Student: A single phenylalanine, the site's only aromatic residue, sits in a loop of our target, a DUF4219 domain-containing protein from Prunus dulcis.

Target: MASEPGTAELRTPVFNGENYEFWSIRMKTILKSHGLWDLVENGFDVSDPKPGKEEEEGSKVAEVEKSTMAEILMKDARALGLIQSAVSDQIFPKILNEETSKGAWDILKQEFRGDK

Starting nanobody: QVQLVESGGGLVQAGGSLRLSCAVSGRTFGVKVTGWFRQAPGKEREFVATINLIVDVTLYADSVKGRFTISRDTAKNMVFLQMNSLKIEDTALYYCAVQGPGSVFLRVSPDDYDYWGQGTQVTVSS

Computed backbone of the complex, before any changes:
């Protein structure tokens, strides 16, 4: 019996260690379509820009910071999940300890960029 | 180097509207937070509005809340400030500024912003 037309049987490109450049271009396009590529490419930094400032008024600023971090972490986890789903079981151990999408992406880039 | 160029300032009557633009160019990778500040003659630079470009979270100074809206166009690396119901006290030189790469928290102090434009003048007349 033929499979149902229009099913969500979309194929994420699966990187098996070969043709990194083609895989990465296709994967970048997927990440861009989800609005995730900037996080993957550039990461994010939670460093405190003014250590020693003490005038937190229990305040709207602190609540906004907590909400912002939670949303960024969820968005990054989505990007990381997409990358993890786009590698074979033979490749996955190379990125299994990475907790950010940028970390996982950069390992693959560093190890495989320029292969033939 | 990050370069920021503000535009859209001018002379407008009280009650009117203007839309300011901030074009960000150069090495812009990793910029996550853009803000607008203003400086009236003889006064210190003050916070107006700021936006996180990843999640579109915004923060406004109380003096402009409800009248001004910060927004962005991700395709063009542009940030906007829509200014409605302008008052004479809104007259100032308006700057856009960005935090360093990767910084994600909305800050209201000018000292927390690393790169600044040259400013665009807004003059509100009665």
């Amino acid at each position: 019996m033929a499979s149902e037309p229009g099913t969500a049987e979309l194929r994420t490109p699966v990187f098996n260690g070969e043709n990194y450049e083609f895989w990465s271009i296709r994967m970048k396009t997927i990440l861009k379509s989800h609005g995730l590529w900037d996080l993957v490419e550039n990461g994010f930094d939670v460093s405190d820009p003014k250590p020693g400032k003490e005038e937190e008024e229990g305040s709207k600023v602190a609540e906004v910071e907590k909400s912002t971090m939670a949303e960024i972490l969820m968005k990054d986890a989505r990007a990381l999940g997409l990358i993890q789903s786009a590698v074979s079981d033979q490749i996955f151990p190379k990125i299994l300890n990475e907790e950010t999408s940028k970390g996982a992406w950069d390992i693959l880039k560093q190890e495989f960029r320029g292969d033939k | 180097q990050v370069q920021l160029v503000e535009s859209g300032g001018g002379l407008v009557q009280a009650g009117g509207s203007l839309r300011l633009s901030c074009a960000v160019s150069g090495r812009t990778f990793g910029v996550k937070v853009t803000g607008w500040f203003r400086q009236a003659p003889g006064k210190e630079r003050e916070f107006v509005a700021t936006i996180n470009l990843i999640v579109d979270v915004t923060l406004y100074a109380d003096s402009v809340k409800g009248r001004f809206t910060i927004s962005r166009d991700t395709a063009k690396n542009m940030v906007f400030l829509q200014m409605n119901s302008l008052k004479i006290e809104d007259t100032a030189l308006y700057y856009c500024a960005v935090q360093g790469p990767g910084s994600v928290f909305l800050r209201v102090s000018p000292d927390d912003y690393d790169y600044w434009g040259q400013g665009t003048q807004v003059t509100v007349s009665s």

How should I read the comparisons?

Tutor: Every structure and binding verdict here is computed, not measured. Numbering is sequential along each chain, and substitutions are always in the binder. That phenylalanine is the target's F44; neighboring helices complete the site.

Student: In CDR3, G102 makes a backbone hydrogen bond with the target's D45. With G102P, should we expect improvement?

Tutor: No, expect no meaningful change. Proline rests against D45 but has no backbone NH to donate. That hydrogen bond goes, as does one from the binder's K32 to the target's G43. Packing may offset the losses. We keep the starting design.

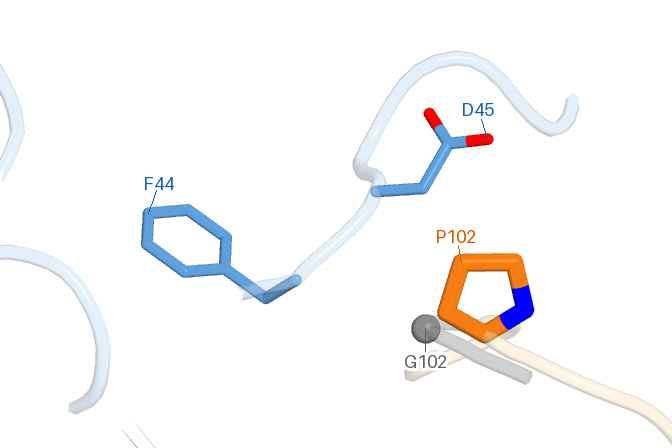
G102P beside the target's F44 and D45, with the old side chain gray, the new one orange and target residues blue. Throughout, dashed lines are the polar contacts of just the one model drawn; the discussion ignores those that don't recur across predictions.

Student: V55 in CDR2 packs against the target's E71 and I72. In CDR3, F105 lies against E65 and M69, while L106 grazes V61, V64 and E65. Does V55R/F105Y/L106Y impair predicted binding?

Tutor: Yes, severely, and no reliable pose emerges. Three larger, more polar side chains may crowd the helix, but their effects cannot be separated.

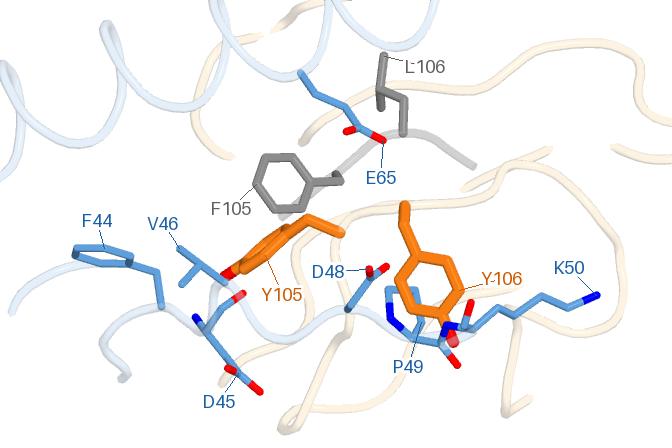
F105Y/L106Y laid onto the earlier pose, near the target's F44, D45, V46 and E65.

Student: V57 in CDR2 brushes the target's V64, T68 and E71; D111 in CDR3 has no stable contact. Would V57D/D111G be preferred over the running best?

Tutor: No, the running best is predicted to bind better. The variant's placement is uncertain. Aspartate might repel E71, or glycine might loosen CDR3.

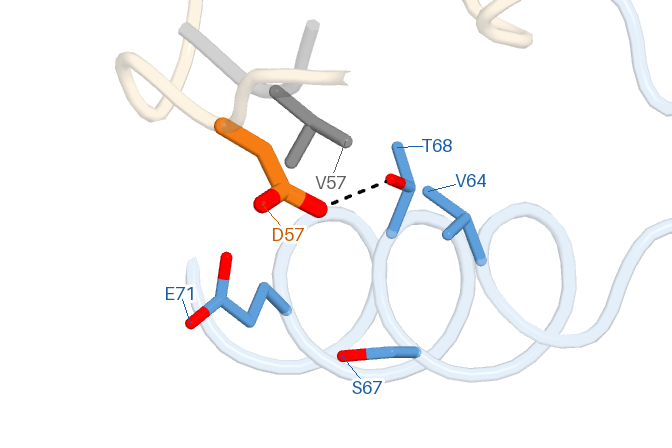
V57D near the target's V64, S67, T68 and E71.

Student: V55 sits against the target's E71 and I72, L59 in CDR2 skims V61, and R107 in CDR3 forms salt bridges with D48 and E65. Should we expect V55R/L59E/R107N to help?

Tutor: No, expect a steep decline, with no dependable pose. Asparagine cannot form those salt bridges, and arginine may fit poorly against I72, though neither substitution is isolated.

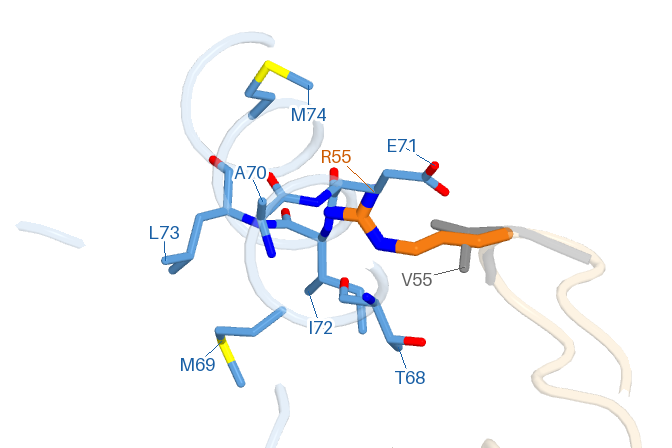
V55R laid onto the earlier pose, near the target's T68, E71 and I72.

Student: G102 holds the target's D45 only through its backbone. Does G102R impair predicted binding?

Tutor: No, it improves it greatly and becomes the running best. Arginine keeps the backbone bond, adds a salt bridge to D45, packs against F44 and hydrogen-bonds to the backbone of N42 and F44. Its long, positive side chain apparently suits this acidic loop. Elsewhere, the binder's D112 gains a salt bridge with K50, while its I54 loses a backbone bond to K75.

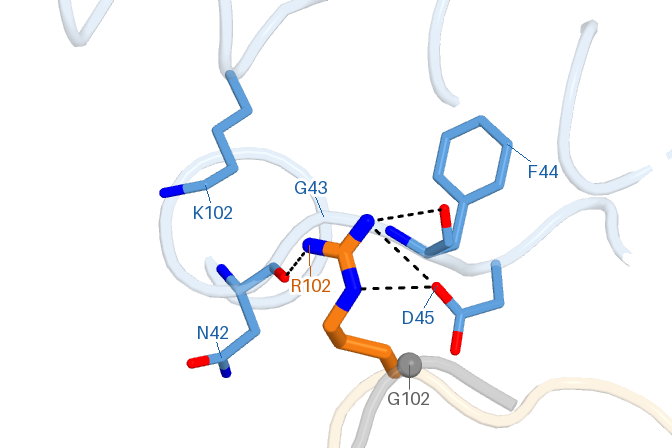
G102R with the target's N42, G43, F44 and D45.

Student: G30 in CDR1 grazes the target's D38 and N42. In CDR3, S109 has no lasting contact and D112 pairs with K50. Would G30N/S109Y/D112Y be preferred?

Tutor: No, the predictions favor the running best. N30 hydrogen-bonds to D38, Y109 lies against E56 and E57, and Y112 trades its salt bridge for packing and backbone bonds at K50 and K53. These added contacts do not explain the decline.

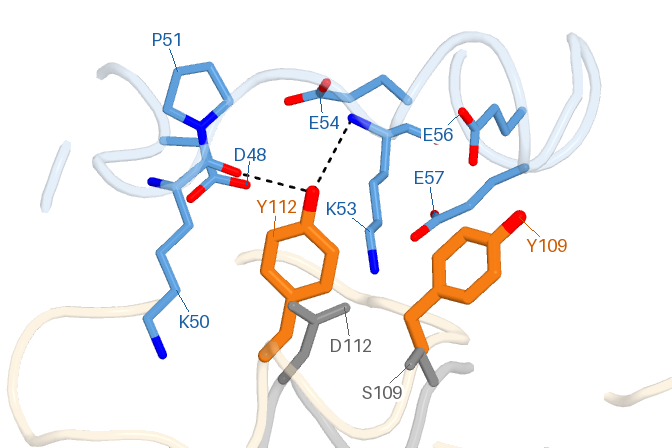
D112Y and S109Y near the target's K50, K53, E56 and E57.

Student: I54 in CDR2 packs against the target's D38, I72 and K75, while S109 has no regular partner. Should we expect improvement from I54L/S109Y?

Tutor: No, expect a large decline. Leucine touches L39 and I72, the binder's V55 loses I72, and tyrosine finds no steady partner. Leucine's different branching may disturb this hydrophobic patch, though tyrosine could contribute.

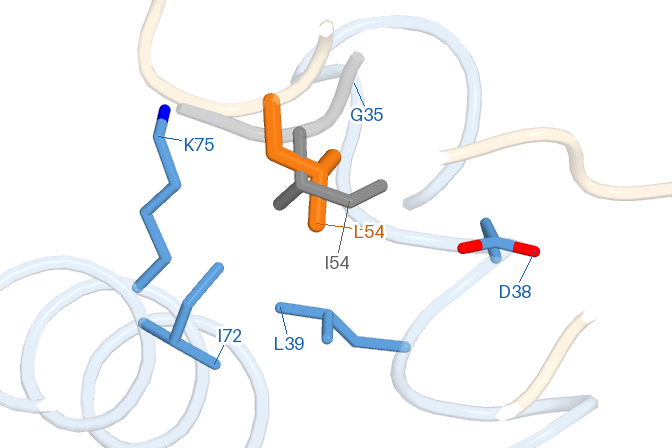
I54L among the target's D38, L39, I72 and K75.

Student: V104 in CDR3 rests on the target's I72, and D111 just reaches K50. Does V104L/D111Y impair predicted binding?

Tutor: Yes, heavily, leaving no trustworthy pose. Perhaps the space beside I72 is too tight for leucine, but the tyrosine confounds that reading.

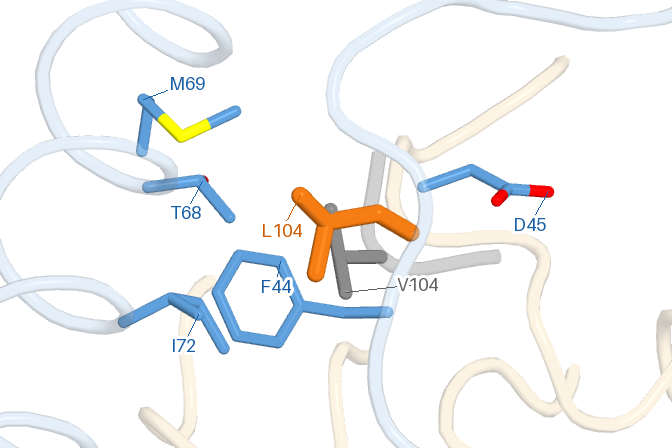
V104L near the target's F44, M69 and I72.

Student: V57 lightly touches the target's V64 and T68, and V104 contacts I72. Would V57G/V104F be preferred?

Tutor: No, the running best is predicted to bind far better, and the variant cannot be placed confidently. Both enlargements at 104 fare badly, suggesting limited room, although each comes with another substitution.

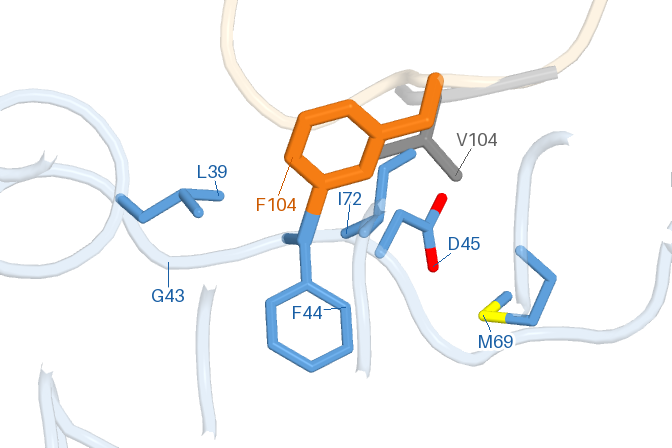
V104F near the target's L39, F44, M69 and I72.

Student: K32 in CDR1 forms a salt bridge with the target's D38 and bonds to G43's backbone. F105 lies against E65 and M69. Should we expect K32H/F105E to help?

Tutor: No, expect a decline. Histidine keeps the G43 bond but loses D38. Glutamate loses M69 and sits against E65, where like charges probably repel. R102 remains our only retained substitution.

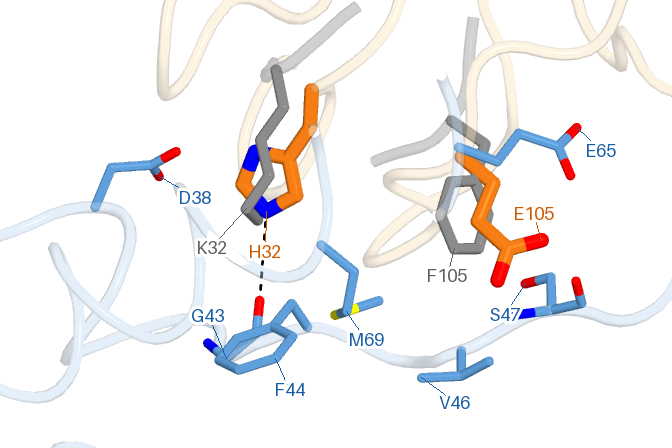
F105E and K32H with the target's D38, G43, E65 and M69.

Student: D111 has only slight contact with the target's K50. Does D111Q impair predicted binding?

Tutor: No, it is left essentially intact. Glutamine has no consistent partner, suggesting that the aspartate contributes little. The running best stays.

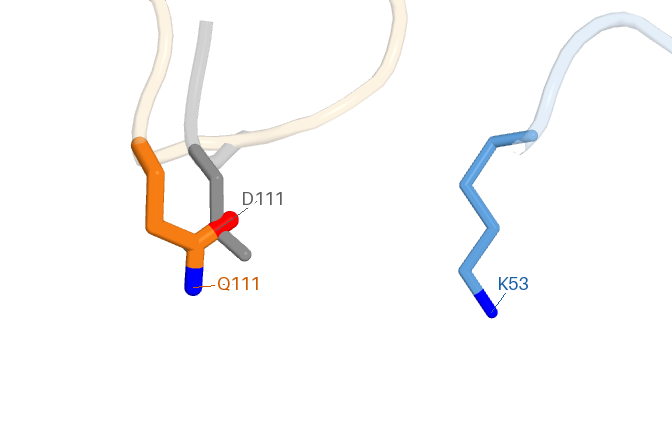
D111Q near the target's K53.

Student: G30 brushes the target's D38 and N42, R107 packs on P49 and pairs with E65, and D111 grazes K50. Would G30P/R107K/D111K be preferred?

Tutor: No, the running best is strongly favored in prediction, and the variant has no credible pose. Proline might strain CDR1, K107 might miss arginine's reach, or K111 might repel the target's lysines.

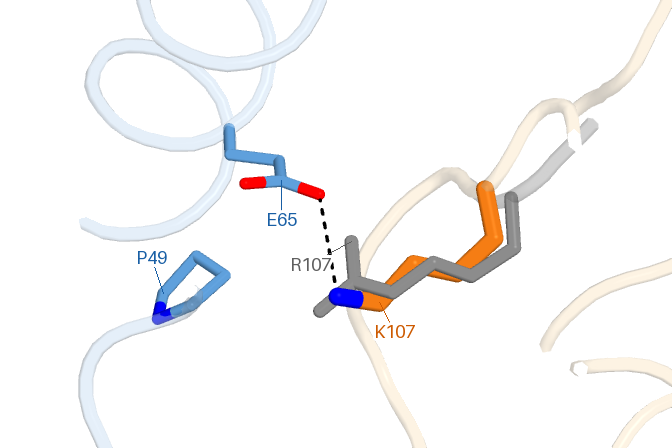
R107K beside the target's P49 and E65.

Student: K32 engages the target's D38 and G43, D111 skims K50, and D112 forms a salt bridge with it. Should we expect improvement from K32H/D111E/D112Y?

Tutor: Yes, improvement is expected, and this becomes the running best. H32 keeps only the G43 bond, Y112 brushes P51 and K53, and E111 forms a salt bridge with K53. The binder's I54 also regains its bond to K75. Glutamate's extra reach may help, but no substitution earns sole credit; the other two also appear in designs that fare worse.

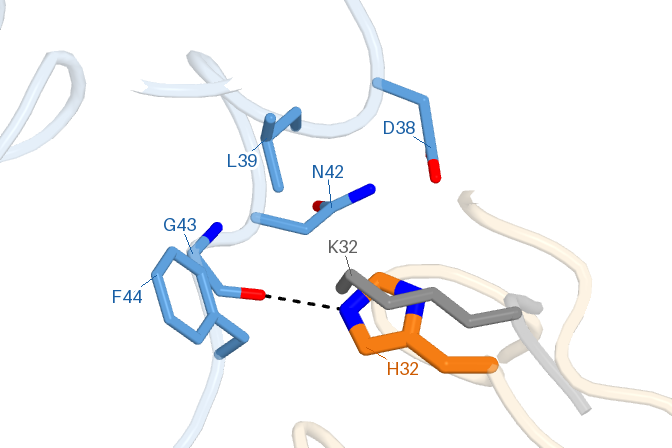
K32H near the target's D38, N42 and G43.

Student: F105 now touches the target's S47, D48, P49, E65 and M69, while L106 only grazes V61, V64 and E65. Does F105H/L106V impair predicted binding?

Tutor: No, it improves it, so both carry forward. Histidine hydrogen-bonds to E65 and S47's backbone. Valine packs against V64, E65 and T68, and its backbone bonds to E65. The smaller pair probably lets CDR3 settle against the helix.

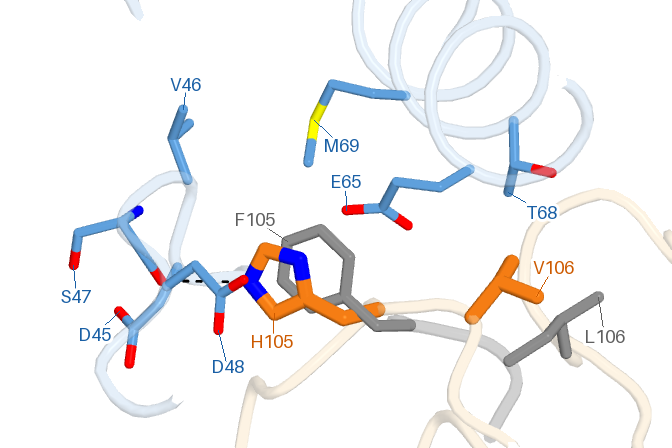
F105H/L106V with the target's S47, E65, T68 and M69.

Student: I54 packs against the target's L39 and I72 and bonds to K75 through its backbone; H105 bonds to S47 and E65. Would I54L/H105F be preferred?

Tutor: No, the running best is predicted to bind better. Leucine loses I72. Phenylalanine packs against V46, E65, T68 and M69 but cannot make histidine's hydrogen bonds. The binder's N52, V57 and L59 also lose their helix contacts. Either substitution could be responsible.

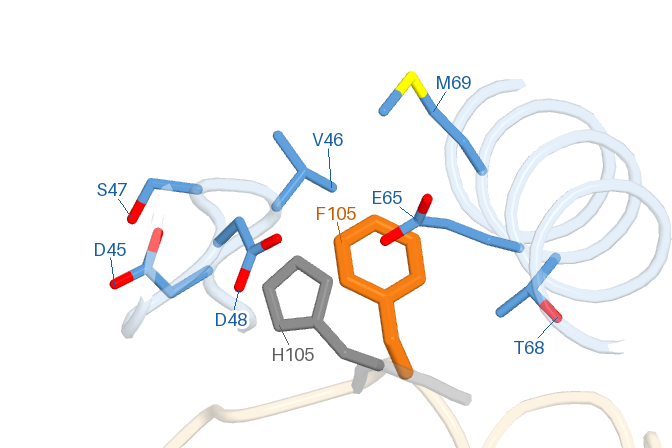
H105F with the target's V46, S47, E65, T68 and M69.

Student: Which design is best overall?

Tutor: The one carrying K32H/G102R/F105H/L106V/D111E/D112Y. It has a confidently modelled interface and is predicted to bind far better than the start.

Final nanobody: QVQLVESGGGLVQAGGSLRLSCAVSGRTFGVHVTGWFRQAPGKEREFVATINLIVDVTLYADSVKGRFTISRDTAKNMVFLQMNSLKIEDTALYYCAVQGPRSVHVRVSPEYYDYWGQGTQVTVSS

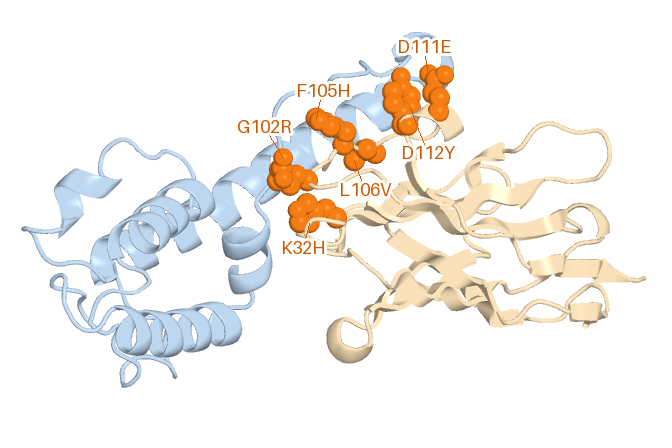
The final complex, target pale blue and binder pale orange, with side chains that differ from the start as orange spheres.

Student: What does this target want from a binder?

Tutor: The predictions most clearly favor arginine at binder position 102, gripping the target's loop from N42 to D45. They also favor compact hydrophobic residues around the target's I72: the binder's I54, V55 and V104. Around the target's E65, they prefer a hydrogen-bonding H105, a small V106 and a positive R107. At the edges, H32 bonds to the target's G43, E111 pairs with K53 and Y112 rests on K50.

They disfavor designs with extra bulk at 55 or 104, leucine at 54, acids at 57 or 105, or a replacement for R107. Those warnings all come from combined substitutions, so each remains an inference.